Client: The surface this nanobody covers is a patch of strands, neighboring loops and the C-terminal tail of a MoaD/ThiS family protein from Anaerolineae.

The target sequence is: MNVNIEFTGVSRVLTGQPGCSLTLNPGDTIREVIIALGKQYPALIGDIITKDGKNLVATNVFSLNGKKILHESDLQFQPADGDKLILLSLLAGG

The starting nanobody is: QVQLQESGGGLVQAGGSLRLSCAASGSTYGINIMGWYRQAPGKQRELLASIFSEGSAYYADSVKDRFTISRDNAKNTVYLQINSLKPEDTAVYYCNSLELGDSGPLLVYWGQGTQVTVSS

Here is the predicted structure of the unmutated complex.
């Protein structure tokens, strides 16, 4: 299962990339996405991803396909193959 | 393009309240997140609250028991109710709008700000 990540603002600077593709196991959730991003881009830890690597810092959110916001209550949401997750920061004014 | 106009600032005594308004024009599609920020002289701009298009909100810890963000989608307007005001709340208050579509870059728009001055 492939999930596409788009970086915006500070996360784009920290990763040096406009986005990436993550290969996940079927049934993996938003939490596994966050864990995978922190492993691949350690620079995100602290400012974007919490120090334990398992959550976004509260001022950061994902958008699902540009259509809805995923909140902390959605960490168990299972993305579909080909989904786009757009990482936004409220602090940068975006 | 989005244009933002803040209003509702002014001089108020400590303990008082104000309701700030941010009227948006031109916003048309995708996800819209609107936020309120403030900047006092010599300090960095501080995020106070954000409201998502579905109505959920984020509040900074420093203000979450005194400030309330709300939105009227029919008027394309976001409000910040600021209660129990203290002299340290004196600042220029800004709203912004984050616009995200299905594709293309995240777009950020700022208002010009409204002054809030709290006297003791």
């Amino acid at each position: 299962m492939n999930v596409n990540i788009e970086f915006t603002g500070v996360s784009r600077v920290l990763t040096g990339q406009p986005g990436c593709s993550l290969t996940l196991n079927p049934g993996d959730t938003i939490r596994e996405v966050i864990i995978a991003l922190g492993k691949q881009y350690p620079a995100l830890i602290g400012d974007i991803i919490t120090k334990d690597g398992k959550n976004l810092v509260a001022t950061n959110v994902f958008s699902l396909n540009g259509k809805k916001i995923l909140h902390e209550s959605d960490l168990q949401f299972q993305p579909a193959d080909g989904d786009k997750l757009i990482l936004l920061s409220l602090l940068a004014g975006g | 393009q989005v244009q933002l106009q803040e209003s509702g600032g002014g001089l108020v005594q400590a303990g008082g309240s104000l309701r700030l308004s941010c009227a948006a024009s031109g916003s048309t599609y995708g996800i819209n997140i609107m936020g309120w920020y403030r900047q006092a002289p010599g300090k960095q701009r501080e995020l106070l609250a954000s409201i998502f298009s579905e109505g959920s909100a984020y509040y900074a810890d420093s203000v979450k028991d005194r400030f309330t963000i709300s939105r009227d989608n029919a008027k394309n307007t976001v409000y910040l109710q600021i209660n129990s005001l203290k002299p340290e709340d004196t600042a220029v208050y800004y709203c912004n709008s984050l616009e995200l579509g299905d594709s293309g870059p995240l777009l950020v728009y700022w208002g010009q700000g409204t002054q809030v001055t709290v006297s003791s």

How do they meet?

Consultant: Binder I31 rests on target residues G66 to I69, binder I33, L47, F52 and Y58 surround target L90, and CDR3 reaches target K67, I86 and L88. Numbering is sequential along each chain, not an antibody scheme. None of these binders has been made or assayed, so structures and outcomes alike are computed. Each trial modifies the parent sequence, meaning the best design so far.

Client: What do G101S and D102E in CDR3 do?

Consultant: They are predicted to improve binding, and both enter the parent sequence. E102 keeps the salt bridge to target K67 and also lies against that lysine, plausibly through its extra methylene. S101 only grazes target N65 and G66. Some contacts elsewhere disappear, and neither change can be credited alone.

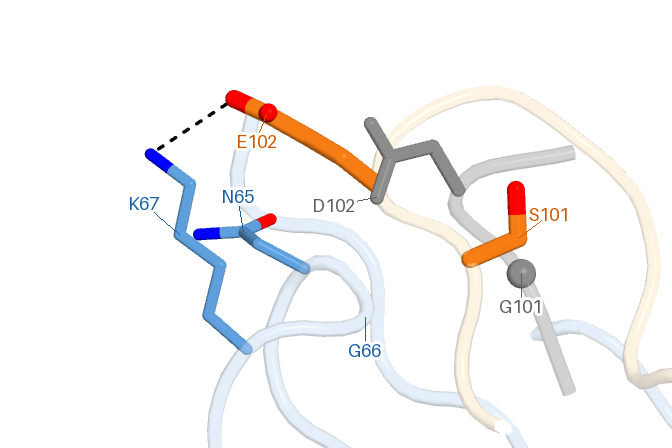
G101S and D102E beside target N65, G66 and K67, with old side chains gray, new ones orange and target residues blue. These views use one predicted model apiece and draw its polar contacts as dashes; the text counts only contacts that most of the models share.

Client: And I31W with L100S?

Consultant: Predicted affinity decreases sharply. In the parent, I31 of CDR1 touches target K67 and K68, while L100 of CDR3 meets target S63, G66 and I69. The variant has no reliable placement, so crowding by tryptophan and lost hydrophobic contact with serine are only inferences.

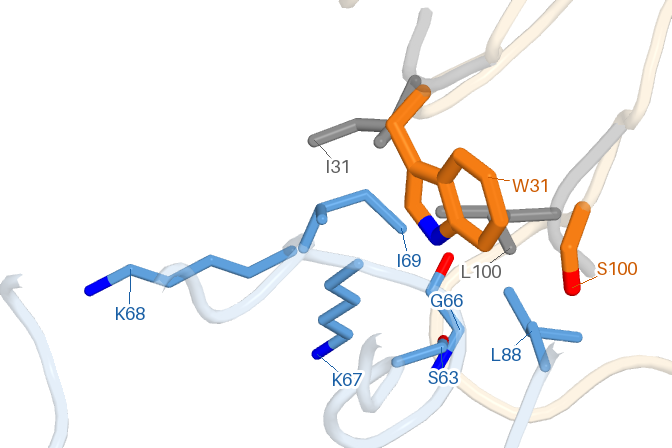
I31W and L100S overlaid on the parent pose, near target S63, K67, K68 and I69.

Client: What about F52Y and E54A in CDR2?

Consultant: This is a much poorer predicted binder. F52 ordinarily sits against target V61, I69 and H71, and E54 hydrogen-bonds to that histidine. No dependable structure emerges, but alanine cannot make that side-chain bond, and tyrosine's hydroxyl may suit the largely nonpolar patch badly.

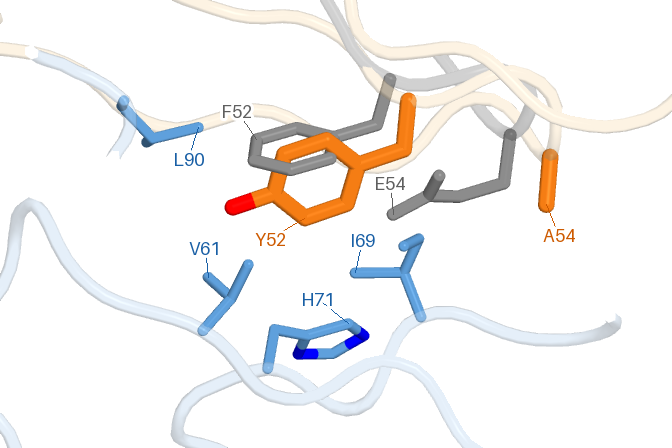
F52Y and E54A with target V61, I69, H71 and L90.

Client: How do S50F, F52S and S101Q fare?

Consultant: They are predicted to destabilize the complex greatly, leaving its arrangement uncertain. Both original serines make only glancing contact. Removing the F52 ring probably uncovers target V61 and I69, and a ring at binder position 50 may not fit beside target L90.

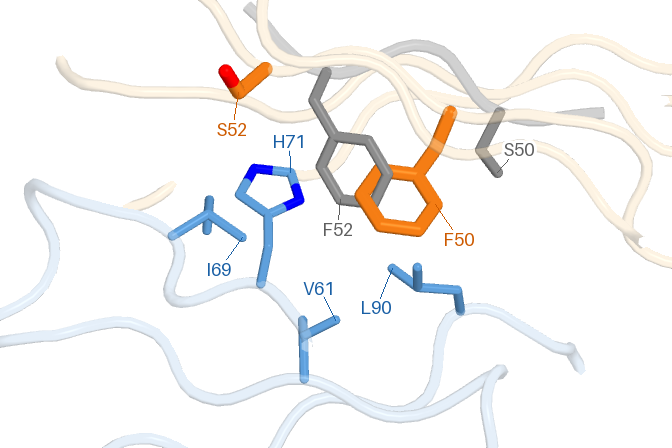
F52S and S50F near target V61, I69, H71 and L90.

Client: What happens with I31V, Y58D and S101P?

Consultant: The variant is predicted to bind far worse, with no trustworthy pose. Valine shortens the side chain lying on target K67 and K68, aspartate replaces a ring resting on target T59, and proline restricts the CDR3 backbone. Any of these could contribute.

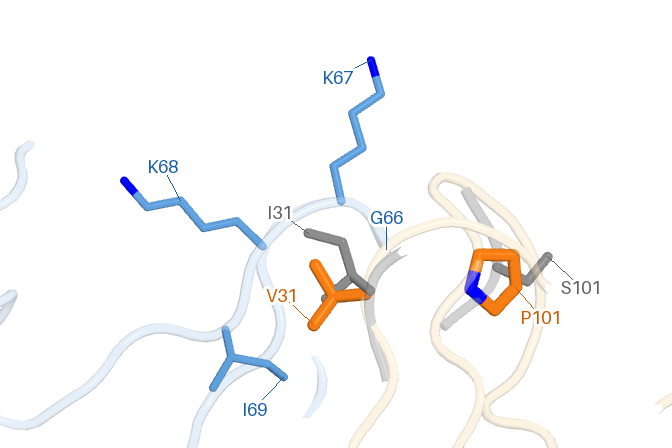
I31V and S101P superimposed on the parent pose, beside target G66 to I69.

Client: And Y58R, S101A and L106V?

Consultant: They are predicted to impair binding severely. The parent's Y58 contacts target T59, and its L106 contacts target L88. The new geometry is unresolved, though a flexible, charged arginine and a shorter valine may cover those spots less well.

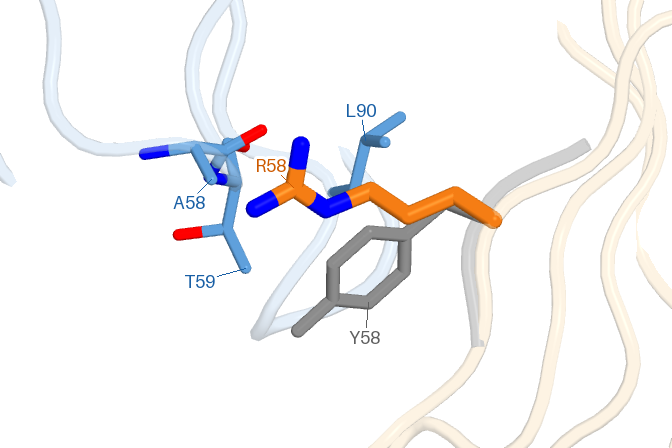
Y58R overlaid on the parent pose, with target A58, T59 and L90.

Client: What follows from L98V and G104I in CDR3?

Consultant: Predicted affinity decreases. L98 lies on target G93 and G94, whereas V98 meets target L90, and I104 finds no lasting partner. The binder shifts, gaining some contacts but losing the hydrogen bond from its framework Y37 to the target L90 backbone. Holding the tail may require a longer side chain at 98.

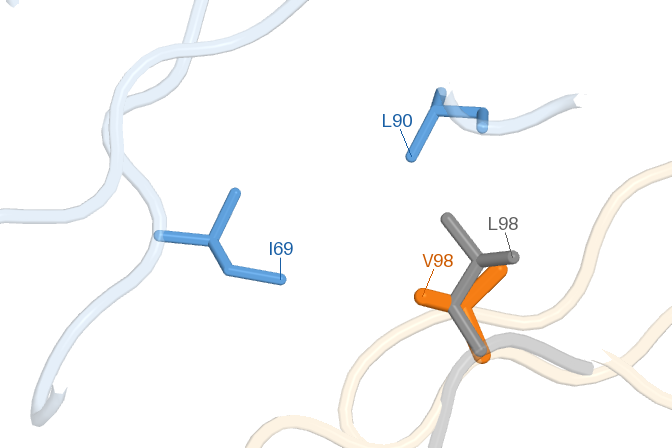
L98V near target I69 and L90, with the parent binder laid onto the new pose.

Client: How about S56H, S101M and V108Y?

Consultant: This makes a poorer predicted binder. H56 now leans on target H71 and Y108 on target A92, while M101 merely brushes target G66. Binder Y37 trades its contact with target G93 for a bond to the target A92 backbone, and binder I33 leaves target I69. These mixed contacts do not clearly explain the result.

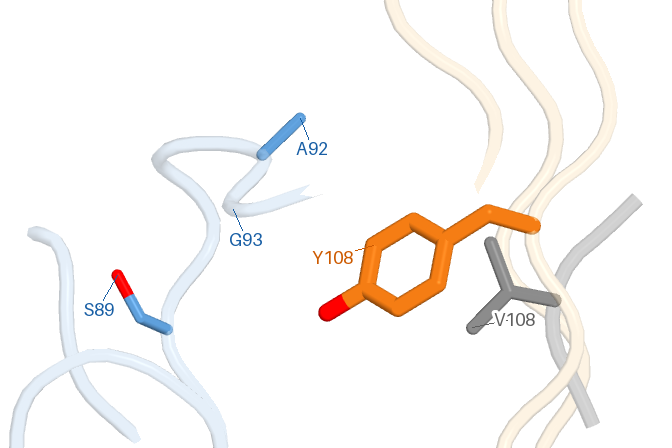
V108Y beside target S89, A92 and G93.

Client: What do S50M and G104D do?

Consultant: They are predicted to destabilize the complex strongly. S50 only skims target L90, as G104 does target K84, and the variant cannot be placed with confidence. Since both phenylalanine and methionine at binder position 50 accompany large setbacks, space there may be tight, though neither appears alone.

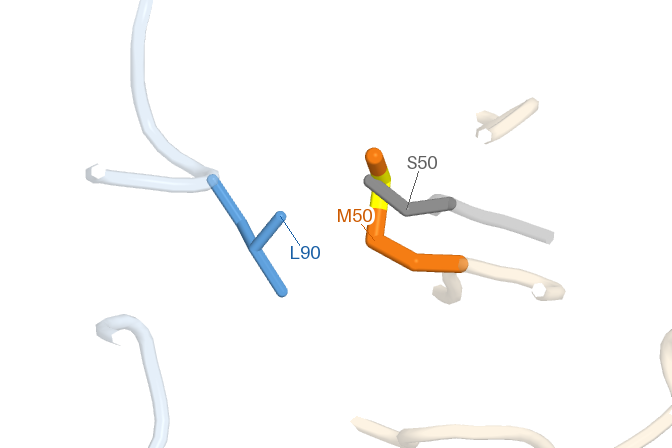
S50M next to target L90.

Client: And A57T with L98M?

Consultant: Predicted affinity increases, and both changes join the parent sequence. M98 retains target G93 and G94 and adds target L90, suggesting that a long, flexible, nonpolar chain follows the tail well. Binder N96 also gains target G93, while binder F52 regains target L90 and S56 its bond to target H71. T57 has no steady contact but could act indirectly.

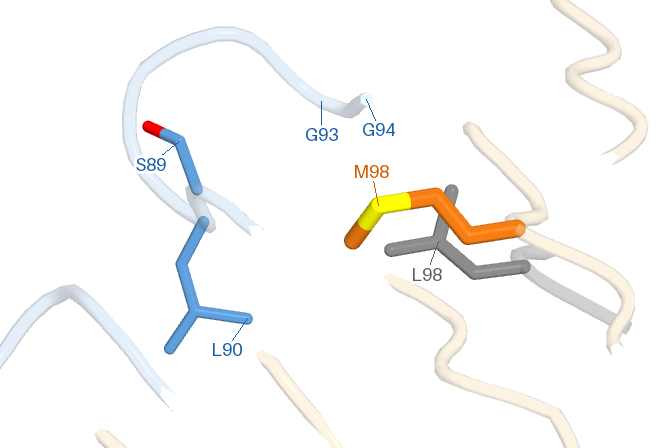
L98M with target S89, L90, G93 and G94.

Client: What about F52L and S101L?

Consultant: The pair is predicted to impair binding greatly. F52 spans target V61, I69, H71 and L90, but L52 reaches only I69, and L101 has no stable target contact. Hydrophobicity alone seems insufficient at 52, where the ring's breadth probably matters.

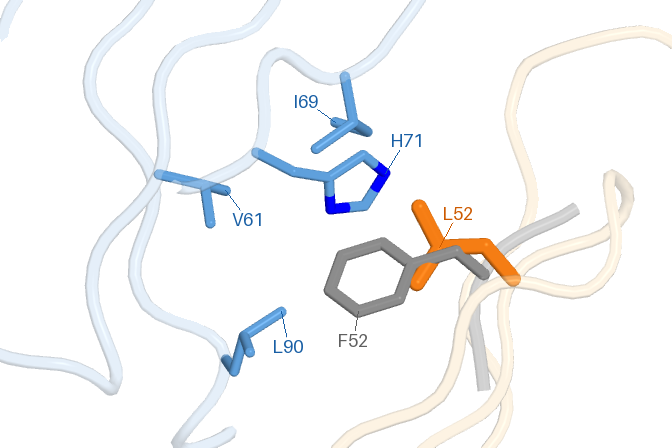
F52L among target V61, I69, H71 and L90.

Client: Suppose F52L comes with S56T and Y58D?

Consultant: That variant is predicted to bind much worse. It alters the serine bonded to target H71 and removes both rings flanking target L90. Without a credible pose, I can only infer that lost aromatic cover and a charge near that leucine are costly.

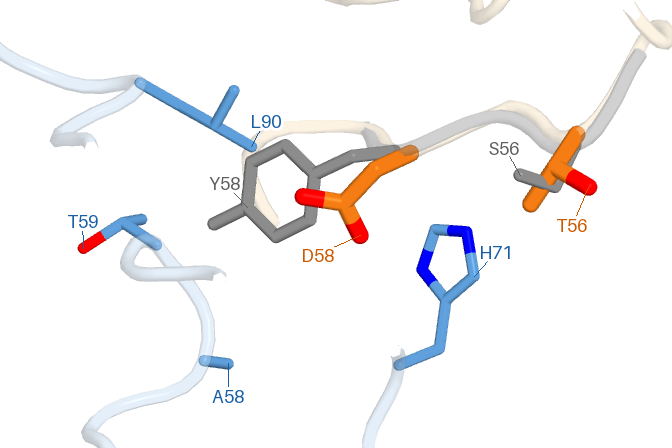
Y58D and S56T superimposed on the parent pose, near target A58, T59, H71 and L90.

Client: How does the trial of L100Y and L106V turn out?

Consultant: Predicted affinity decreases steeply. Y100 keeps target S63 and L88 and adds G66, while V106 keeps target T8 and L88 but loses G94. Binder I31 and I33 both lose target I69, so the bulkier tyrosine may gain local contact at its neighbors' expense.

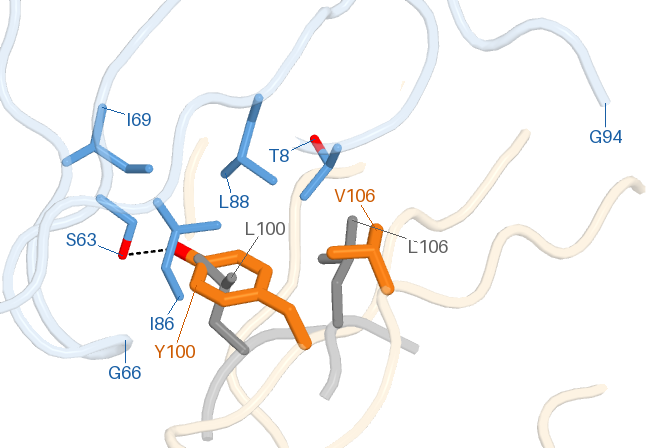
L100Y and L106V with target T8, S63, G66, I69, L88 and G94.

Client: And I31H with L100N?

Consultant: The result is a far poorer predicted binder whose position is undetermined. I31 normally lines target G66 to I69, and L100 touches target S63 and L88. More polar replacements probably pay a price for shedding water at these sites.

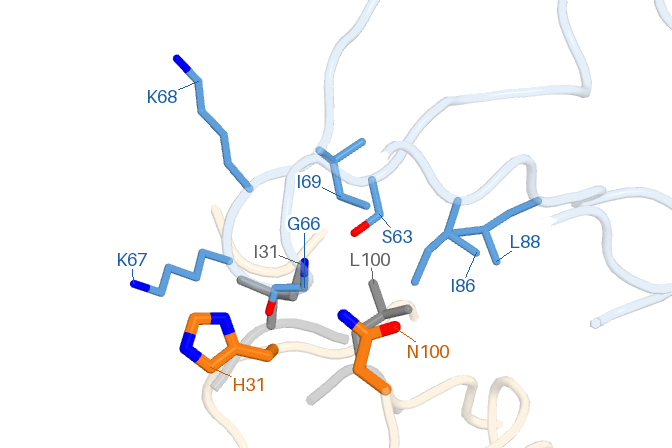
I31H and L100N overlaid on the parent pose, beside target S63, G66 to I69 and L88.

Client: What comes of E54D, S56Y and G104S?

Consultant: They are predicted to stabilize the complex, and all pass into the parent sequence. The shorter D54 still hydrogen-bonds to target H71, while Y56 exchanges serine's bond for packing against that histidine, which plausibly suits an aromatic neighbor. S104 has no persistent contact. Binder Y37 gains a bond to the target G93 backbone, and M98 swaps target L90 for L88. The individual contributions cannot be separated.

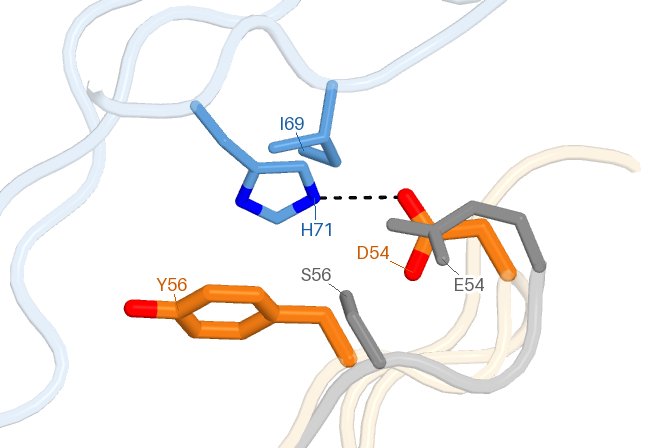
E54D and S56Y near target I69 and H71.

Client: What about F52L, Y56A and L106F?

Consultant: This combination is predicted to bind far worse. L52 again holds only target I69, A56 hardly reaches target H71, and F106 keeps target L88 but loses T8. Binder Y37 and N96 also lose their bonds to target G93, so the disturbance appears to extend to the tail.

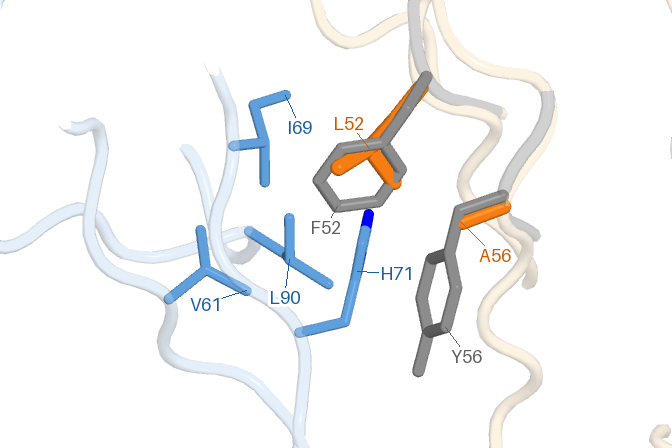
F52L and Y56A with target V61, I69, H71 and L90.

Client: And N96T with V108T?

Consultant: They are predicted to impair binding substantially. N96 hydrogen-bonds to the target G93 backbone, whereas T96 makes no steady contact, perhaps for lack of reach. T108 just brushes target A92, and binder Y37 moves its bond from target G93 to A92.

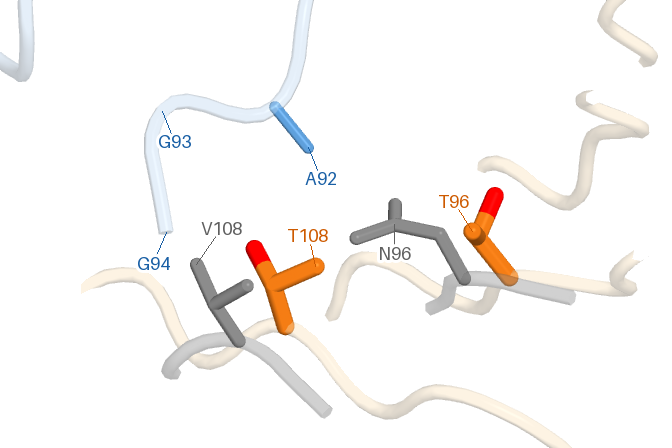
N96T and V108T beside target A92, G93 and G94.

Client: What do N96L and M98V do?

Consultant: Predicted affinity decreases greatly, and no convincing pose remains. Leucine lacks the amide that can bond to target G93, and valine probably cannot span target L88, G93 and G94 as methionine does.

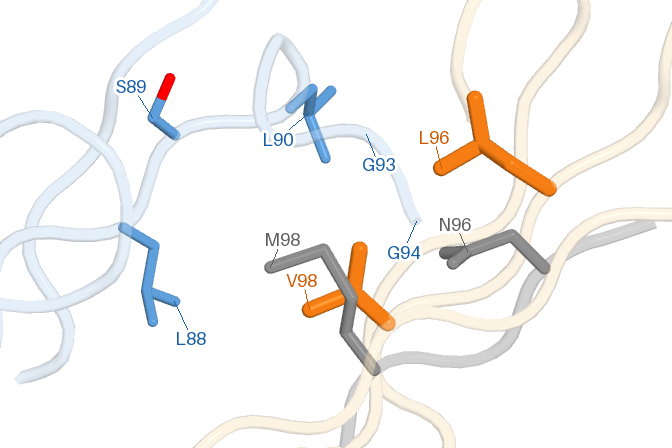
M98V and N96L near target L88, L90, G93 and G94.

Client: Which design is best overall?

Consultant: The one carrying E54D, S56Y, A57T, L98M, G101S, D102E and G104S. It is a far better predicted binder than the start, with a confidently modelled interface.

Its sequence is: QVQLQESGGGLVQAGGSLRLSCAASGSTYGINIMGWYRQAPGKQRELLASIFSDGYTYYADSVKDRFTISRDNAKNTVYLQINSLKPEDTAVYYCNSMELSESSPLLVYWGQGTQVTVSS

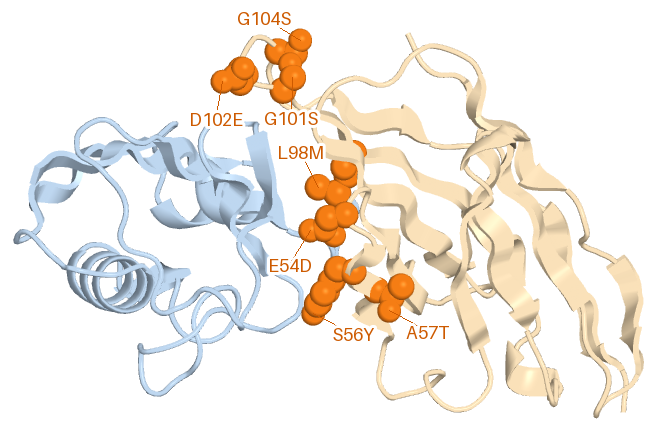
The whole final complex, with the target pale blue, the binder pale orange and side chains that differ from the start as orange spheres.

Client: So what does this target want from a binder?

Consultant: The predictions favor nonpolar cover of its strands and the start of its tail. That means binder F52 across target V61, I69, H71 and L90, with binder I33, L47 and Y58 also around L90. Aliphatic I31 suits target G66 to I69, and leucines at binder positions 100 and 106 suit target L88.

Along the tail, they favor binder Y37 and N96 bonding to the target backbone, with flexible M98 and framework W110 against the glycine end. At the edges, they favor acidic D54 and aromatic Y56 at target H71, and E102 pairing with target K67.

They disfavor losing the rings at binder positions 52 and 58, adding bulk at 50, putting polar residues or tyrosine at 100, replacing N96, and shortening 98 or 106 to valine. Because every trial combines changes, these preferences for single positions remain inferences.